# Side-chain preferences in a minibinder against MarR

The target was the multiple antibiotic resistance protein MarR from Eubacteriales.

Target sequence: MNDFDNSLGYLLNIAAAINKNALFSVLAPYEITPEQFTLLTKIYTSSNGKTQRQLANETYKDEANTTRILKKLELKGYVEKLPGTKDKRNNFVFITEKGMGLIKILKPLVTDYRKSILKNLSEEEIKNMKAILKKLIEN

Starting minibinder sequence: SKEEKRRIIKRILSLAPKIVKTEQALLANPQALEDDEIIIKVFFGIIKVLASRIDHKGIKELVKSLDISIDKTLNYARNVLAQ

A model of the two together, with the target as the first chain:
């Protein structure tokens, strides 16, 4: 065994995979992927609306991937696109009433899941971890 | 276009009553603040985007009126729940 298992990159990848797989289990009965849920949550909290380009930037995904996820959410009736100008990349994205209903169901389930995965961490440890991760994301 | 402007106005006028109805429900039951605030903010957000695409004095006045009533309604409900 070498130090690969203790490397920061490996630990970040494993922690992200564990979090995503557990979240997928919570979301699977509702036919929503973690990526779709993440994007839907961003849209939900953006009451003034965000453009497709803004959503792509905020989720650290390329524009093509964001477009594919938005199309799936739109086909399911959870989001709506509103043109701002003639440029489609400036379309505003809003959650629909159907999408709001889904978030109302999922919000407590995801909240309970997150409490479970963080149960061994103190409030201070969670706060410090968020600060460190934000620095890493900004770099 | 004139037809696009008419369609935008029609949609704004269909959304505005939904905001007012939700405000009235929230005033009667402040315990619903978390859910009703989201509904109000989403519909108002849609109205603001649609209104920004047209130049219409009456719609601009409607947006200002909704902004004021929403602020008053949400603050009232927050104050009731804080007691």

All structures and effects described here were computational predictions, and none was confirmed by experiment.

## Contacts along the target's strands

The first step combined R11N+R53L. In the binder's first helix, R11 formed a salt bridge with target E80, while R53 in the second helix rested against target P83. The predicted effect was strongly negative, and the starting design remained the incumbent. The variant could not be placed reliably on the target. Asparagine may have been too short to reach E80, but the two mutations could not be judged separately.

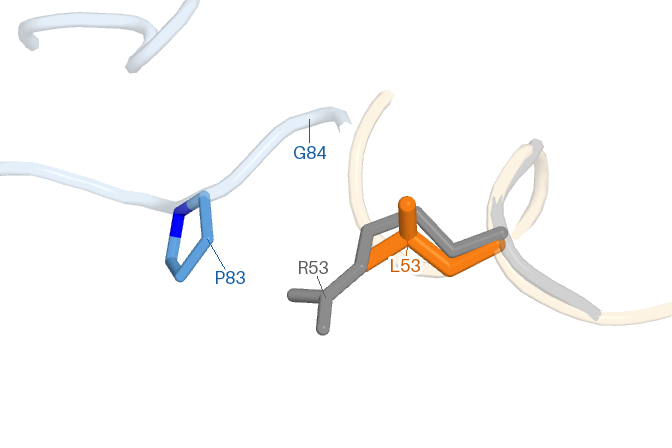
R53L laid onto the earlier design's pose near target P83 and G84, with the old side chain in gray, the new one in orange and target residues in blue. Each close-up shows one of several predicted models, with close polar atoms joined by dashes; a bond that most other predictions lack is treated as absent in the text.

The next step, V42T, replaced a second-helix valine that lay against target I95. The variant was a better predicted binder and became the incumbent. T42 now met target M100, and binder V49 gained contact with target L82. Threonine keeps the size and branching of valine while adding a hydroxyl, so a compact, more polar residue may have let the helix settle more favorably.

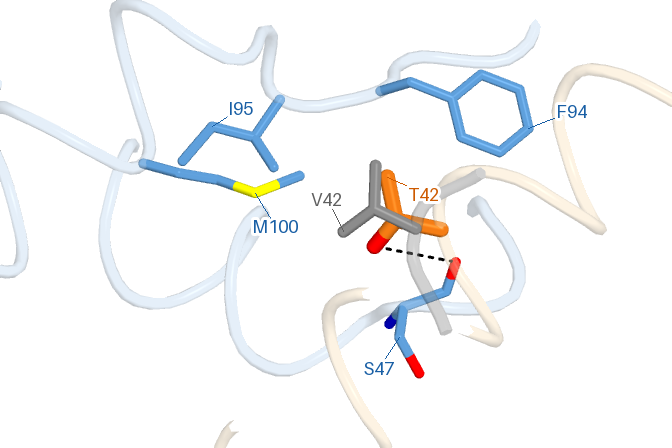
V42T among target S47, F94, I95 and M100.

I46K+R53V was then added to the design carrying T42. Binder I46 had rested on target L82 and F94, whereas R53 only grazed target P83 and T85. The pair was predicted to stabilize the complex and was carried forward. K46 kept the contacts with L82 and F94, adding a salt bridge to target E80 and a hydrogen bond to the backbone of target I95. V53 lay lightly against target P83 and G84, and binder T42 lost its contact with target M100. Lysine offered a plausible explanation, since its hydrocarbon stem can cover a nonpolar surface while its amino group reaches polar partners, although its contribution was not isolated.

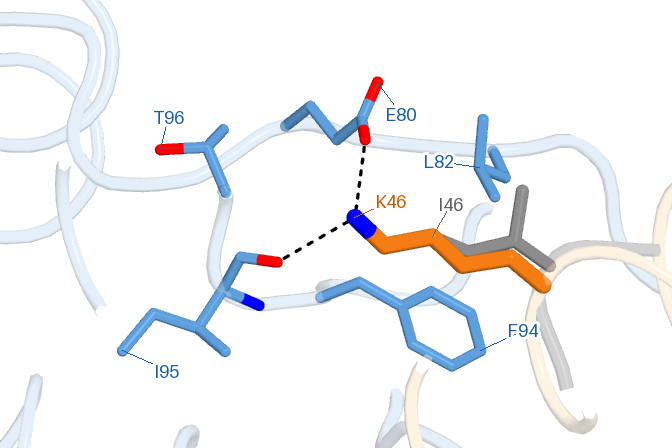
I46K beside target E80, L82, F94 and I95.

T42L exchanged the binder's threonine, by then only skimming target S47, F94 and I95, for a larger nonpolar residue. This mutation was predicted to impair binding, so T42 stayed. L42 pressed against target Y44 and I95, and binder K48 gained a hydrogen bond to target N48. These added contacts did not explain the decline, though the extra bulk may have disturbed the seating of the helix.

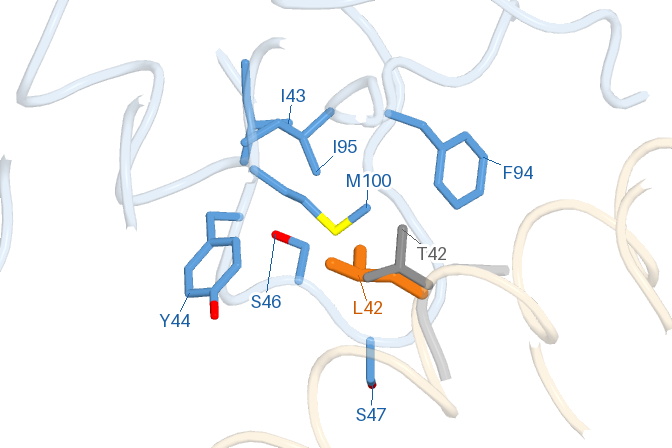
T42L surrounded by target Y44, S47, F94, I95 and M100.

## The helical surface around target E97 and the adjoining strands

In F43Y+K46G, a hydroxyl was added to the binder ring that lay against target E97, and the lysine engaging target E80, L82, F94 and I95 was removed. The result was a far poorer predicted binder and was discarded. No dependable bound arrangement emerged. Glycine has no side chain to replace those interactions and tends to weaken helices, making K46G a likely cause, although the tyrosine may also have contributed.

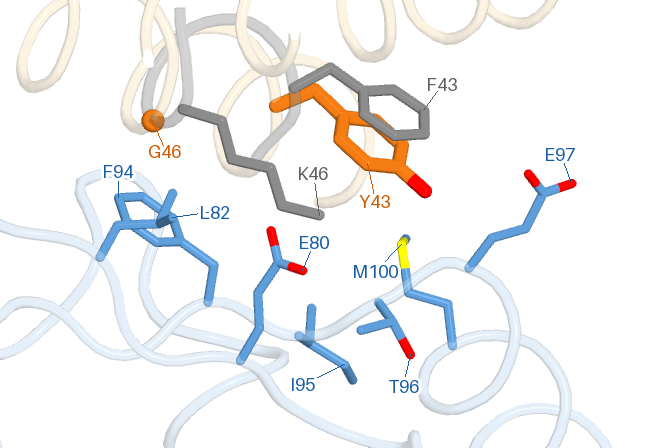
F43Y+K46G with target E80, L82, F94, I95, E97 and M100.

The single mutation I39F enlarged a second-helix residue that had only marginal contact with target M100 and K104. It was predicted to be neutral, and the incumbent was retained. F39 lay against target E97 and M100, while binder T42 regained its contact with M100. Covering more of this target helix apparently brought no net advantage.

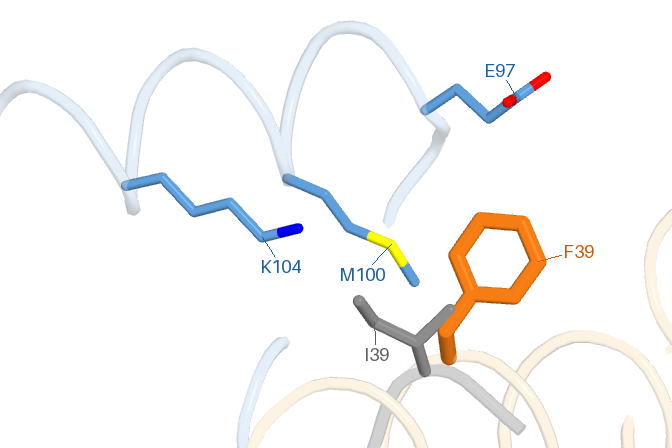
I39F near target E97, M100 and K104.

I38P+V49I altered two nonpolar residues of the binder's second helix: I38, which leaned on target Y44, and V49, which sat against target F92 and F94. The combination was predicted to be strongly deleterious and was not kept. P38 still met Y44, and I49 reached target L82 as well as both phenylalanines, so the contacts gave no explanation. Proline lacks the backbone amide hydrogen used in helical hydrogen bonding and may have strained the helix, but a cost from the larger isoleucine could not be excluded.

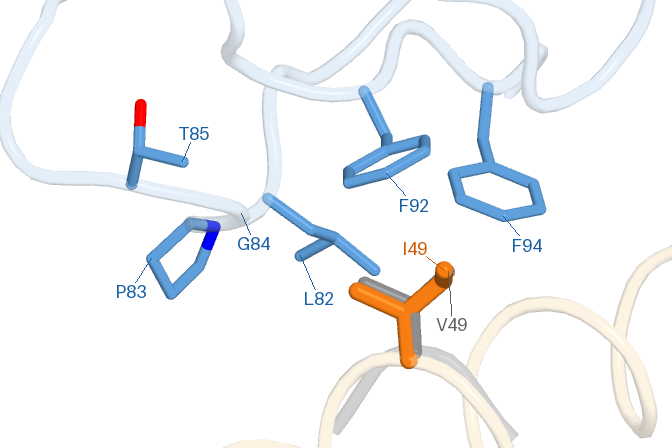
V49I beside target L82, F92 and F94.

V49K placed a charged side chain at the same binder position, where valine contacted target F92 and F94. The predicted effect was negative, leaving the incumbent in place. K49 still touched both rings, while binder S52 gained a hydrogen bond to the backbone of target G84 and binder V53 met target T85. The cost of partly burying a charge on this aromatic patch probably outweighed those additions. Unlike binder K46, this lysine formed no compensating salt bridge.

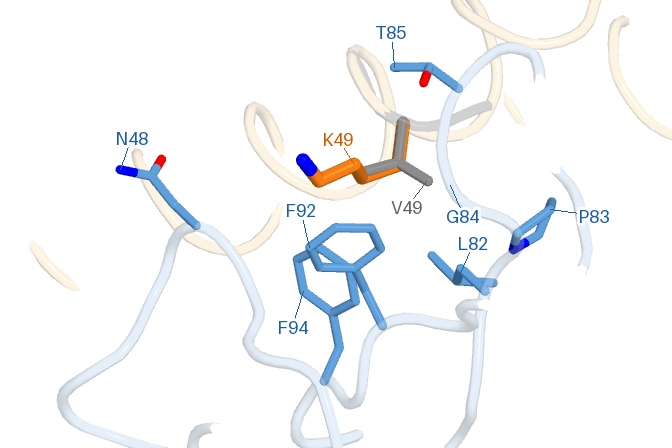
V49K with target F92 and F94 and the loop residues P83, G84 and T85.

Both binder residues mutated in K18F+F43L lay against target E97, and K18, from the first helix, also formed a salt bridge with it. This step was predicted to destabilize the complex and was set aside. Neither F18 nor L43 maintained contact with the target. The loss of charge pairing and ring packing around E97 was the likely reason, with the share of each unresolved.

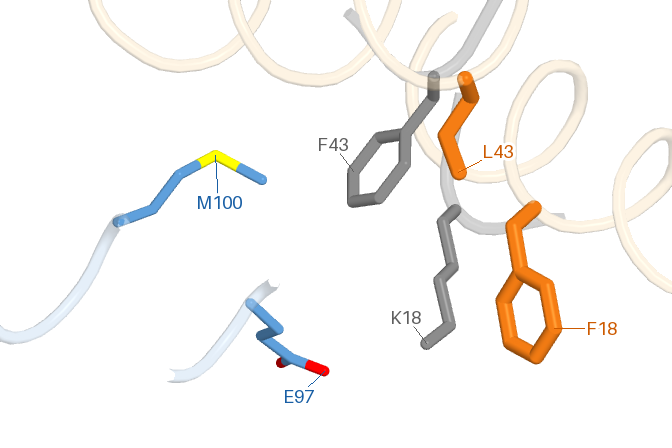
K18F+F43L near target E97 and M100.

## The edge formed by target Y44 and S47

K41R+G45L changed binder K41, which rested on target S47, and binder G45, one helical turn away and just within reach of target S47 and F94. The mutations were predicted to impair binding severely, and neither was retained. R41 had no persistent target contact, while L45 lay against F94. Glycine can allow a helix to approach a surface closely, so leucine may have acted as a wedge, although the lost contact at position 41 could also have mattered.

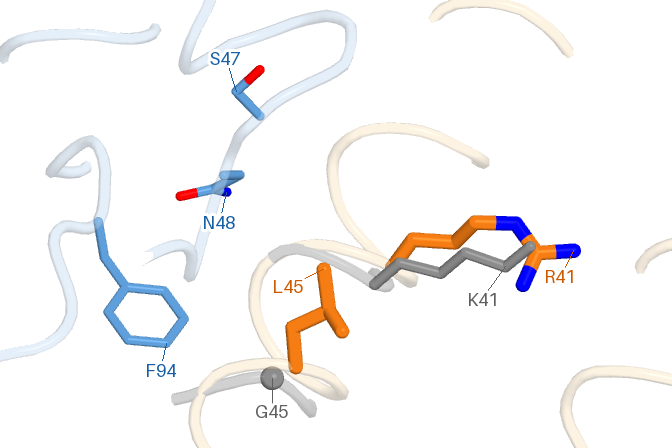
K41R+G45L opposite target S47, N48 and F94.

The following step, I38V+F43K, shortened the binder side chain on target Y44 and replaced the ring on target E97 with lysine. A large negative effect was predicted, and the incumbent stood. The variant had no well-defined position on the target, so there was no evidence of a salt bridge between K43 and E97. Reduced nonpolar packing at either site may have been responsible.

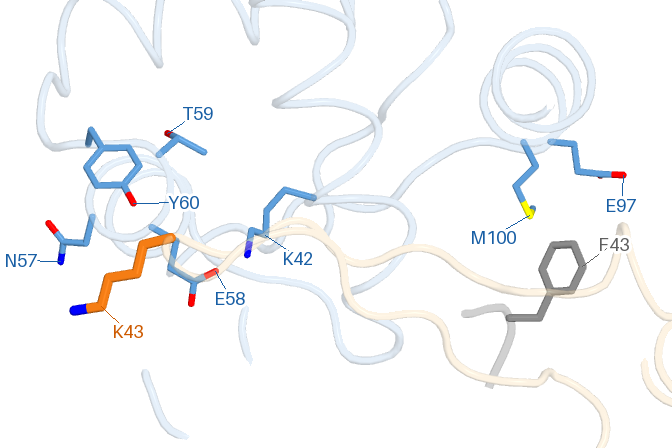
F43K laid onto the earlier design's pose, with target residues including E58, Y60, E97 and M100.

## Charged sites and the aromatic patch

R11Y+S52N replaced the binder arginine that paired with target E80, together with a second-helix serine that had no lasting target contact. The step was predicted to be beneficial, and this variant became the incumbent. Y11 both lay against E80 and hydrogen-bonded to it, N52 brushed target G84, and binder L50 gained contact with target P83. With binder K46 already supplying a positive charge to E80, a ring bearing a hydroxyl may have complemented the site better than arginine. The gain could not, however, be assigned to either mutation alone.

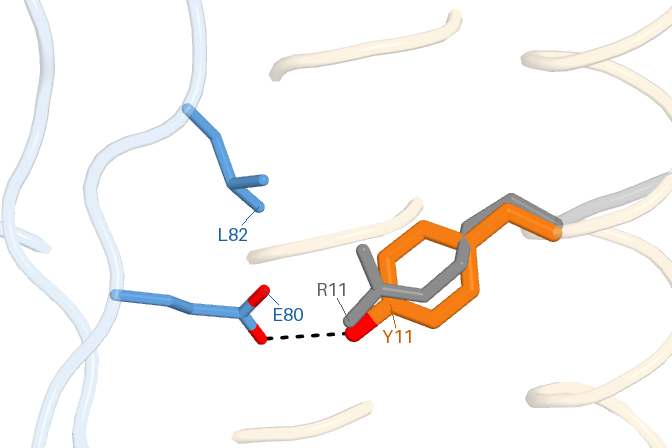
R11Y beside target E80 and L82.

On this new background, D35Q+V49T removed the charge of binder D35, a second-helix residue salt-bridged to target K107, and introduced a hydroxyl where binder V49 met target F92 and F94. Predicted binding was essentially unchanged, and the pair was not adopted. Q35 made no consistent contact, T49 preserved the packing against both rings, and binder Y11 additionally reached target L82. Threonine probably served because it resembles valine in shape, and the salt bridge appeared dispensable.

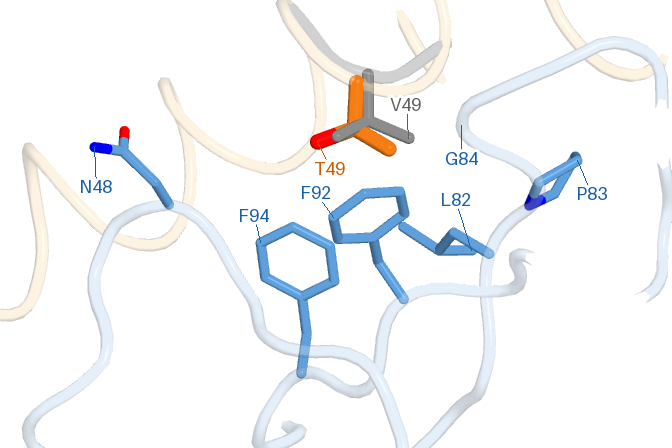
V49T against target L82, F92 and F94.

D35Q+I39S again changed the binder's partner for target K107, this time while shrinking the isoleucine that lightly touched target M100. The predicted effect was neutral, so the incumbent continued. Q35 rested against target K104, and S39 remained at the fringe of M100. Since position 39 had now accepted both phenylalanine and serine, it seemed to contribute little to the interface.

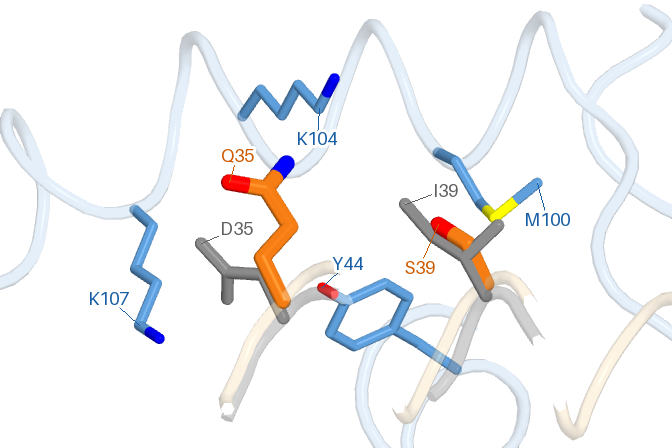
D35Q+I39S near target Y44, M100, K104 and K107.

I39S+V49T put hydroxyl groups at two binder sites, one skirting target M100 and the other seated on target F92 and F94. The variant was neither a better nor a poorer predicted binder and was not carried forward. S39 grazed target M100 and K104, T49 stayed on both rings, and binder Y11 again met target L82. This supported the inference that position 39 was permissive and that position 49 tolerated some polarity within a valine-like shape.

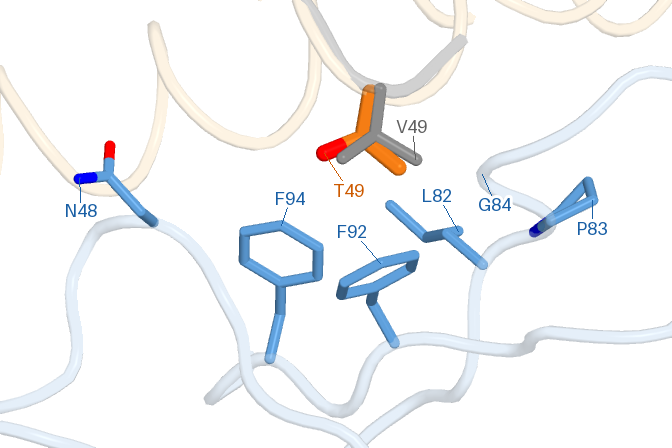
V49T among target L82, P83, F92 and F94.

In T42F+V49N, an aromatic ring replaced binder T42, which loosely bordered target Y44, S47, F94 and I95, and an amide replaced binder V49 on target F92 and F94. The pair was predicted to destabilize the complex greatly and was rejected. F42 contacted target S47, I95 and M100, and binder Y11 reached target L82. N49 hydrogen-bonded to the backbone of target P83 and kept F94 but lost F92. Crowding at position 42 would agree with the T42L result, and poorer coverage of the aromatic patch may have added to the cost.

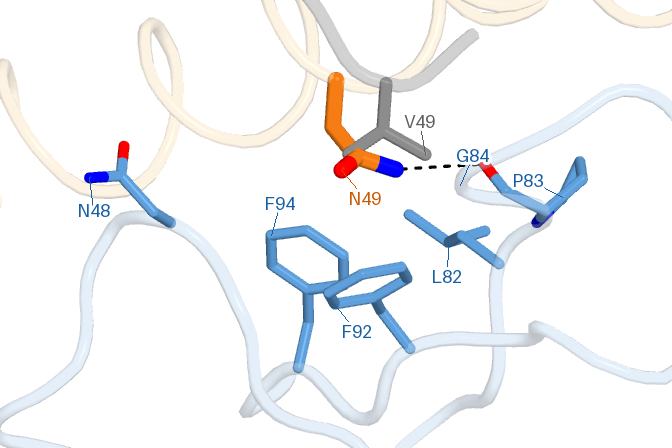
V49N with target P83, G84, F92 and F94.

## The interface as a whole

The best design carried R11Y+V42T+I46K+S52N+R53V. It was a far better predicted binder than the starting design, and its interface was modelled with confidence.

Final sequence: SKEEKRRIIKYILSLAPKIVKTEQALLANPQALEDDEIIIKTFFGKIKVLANVIDHKGIKELVKSLDISIDKTLNYARNVLAQ

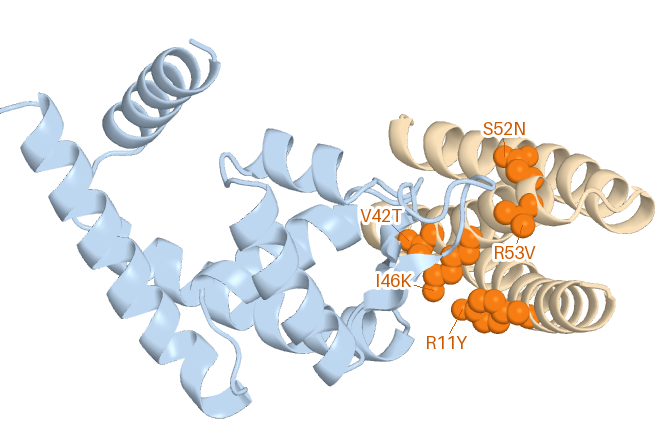
The whole final complex, with the target in pale blue, the binder in pale orange and the side chains that differ from the start as orange spheres.

The predictions favored a binder that covered the target's nonpolar strand surface while satisfying the glutamates beside it. Lysine at binder position 46 did both, crossing target L82 and F94 and bonding to target E80 and the I95 backbone, with binder Y11 as a further partner for E80. Target F92 and F94 were best matched by a small branched residue, valine or threonine, at binder position 49. The favored design also kept the binder's cationic K18 and aromatic F43 on target E97, its nonpolar I38 on target Y44, and its L50 and V53 on target P83, although these roles rested on contacts and paired mutations rather than isolated changes. Binder position 42 favored compact threonine, whereas positions 35 and 39 accepted the replacements tried.

The predictions disfavored bulk at binder position 42 and lysine at 49. Paired mutations also argued against proline at 38, leucine in place of G45, glycine at 46, asparagine at 49 and removal of the ring at 43. Additional contacts often brought no predicted benefit, and the fit of each side chain's size and polarity to its site appeared to be the better guide.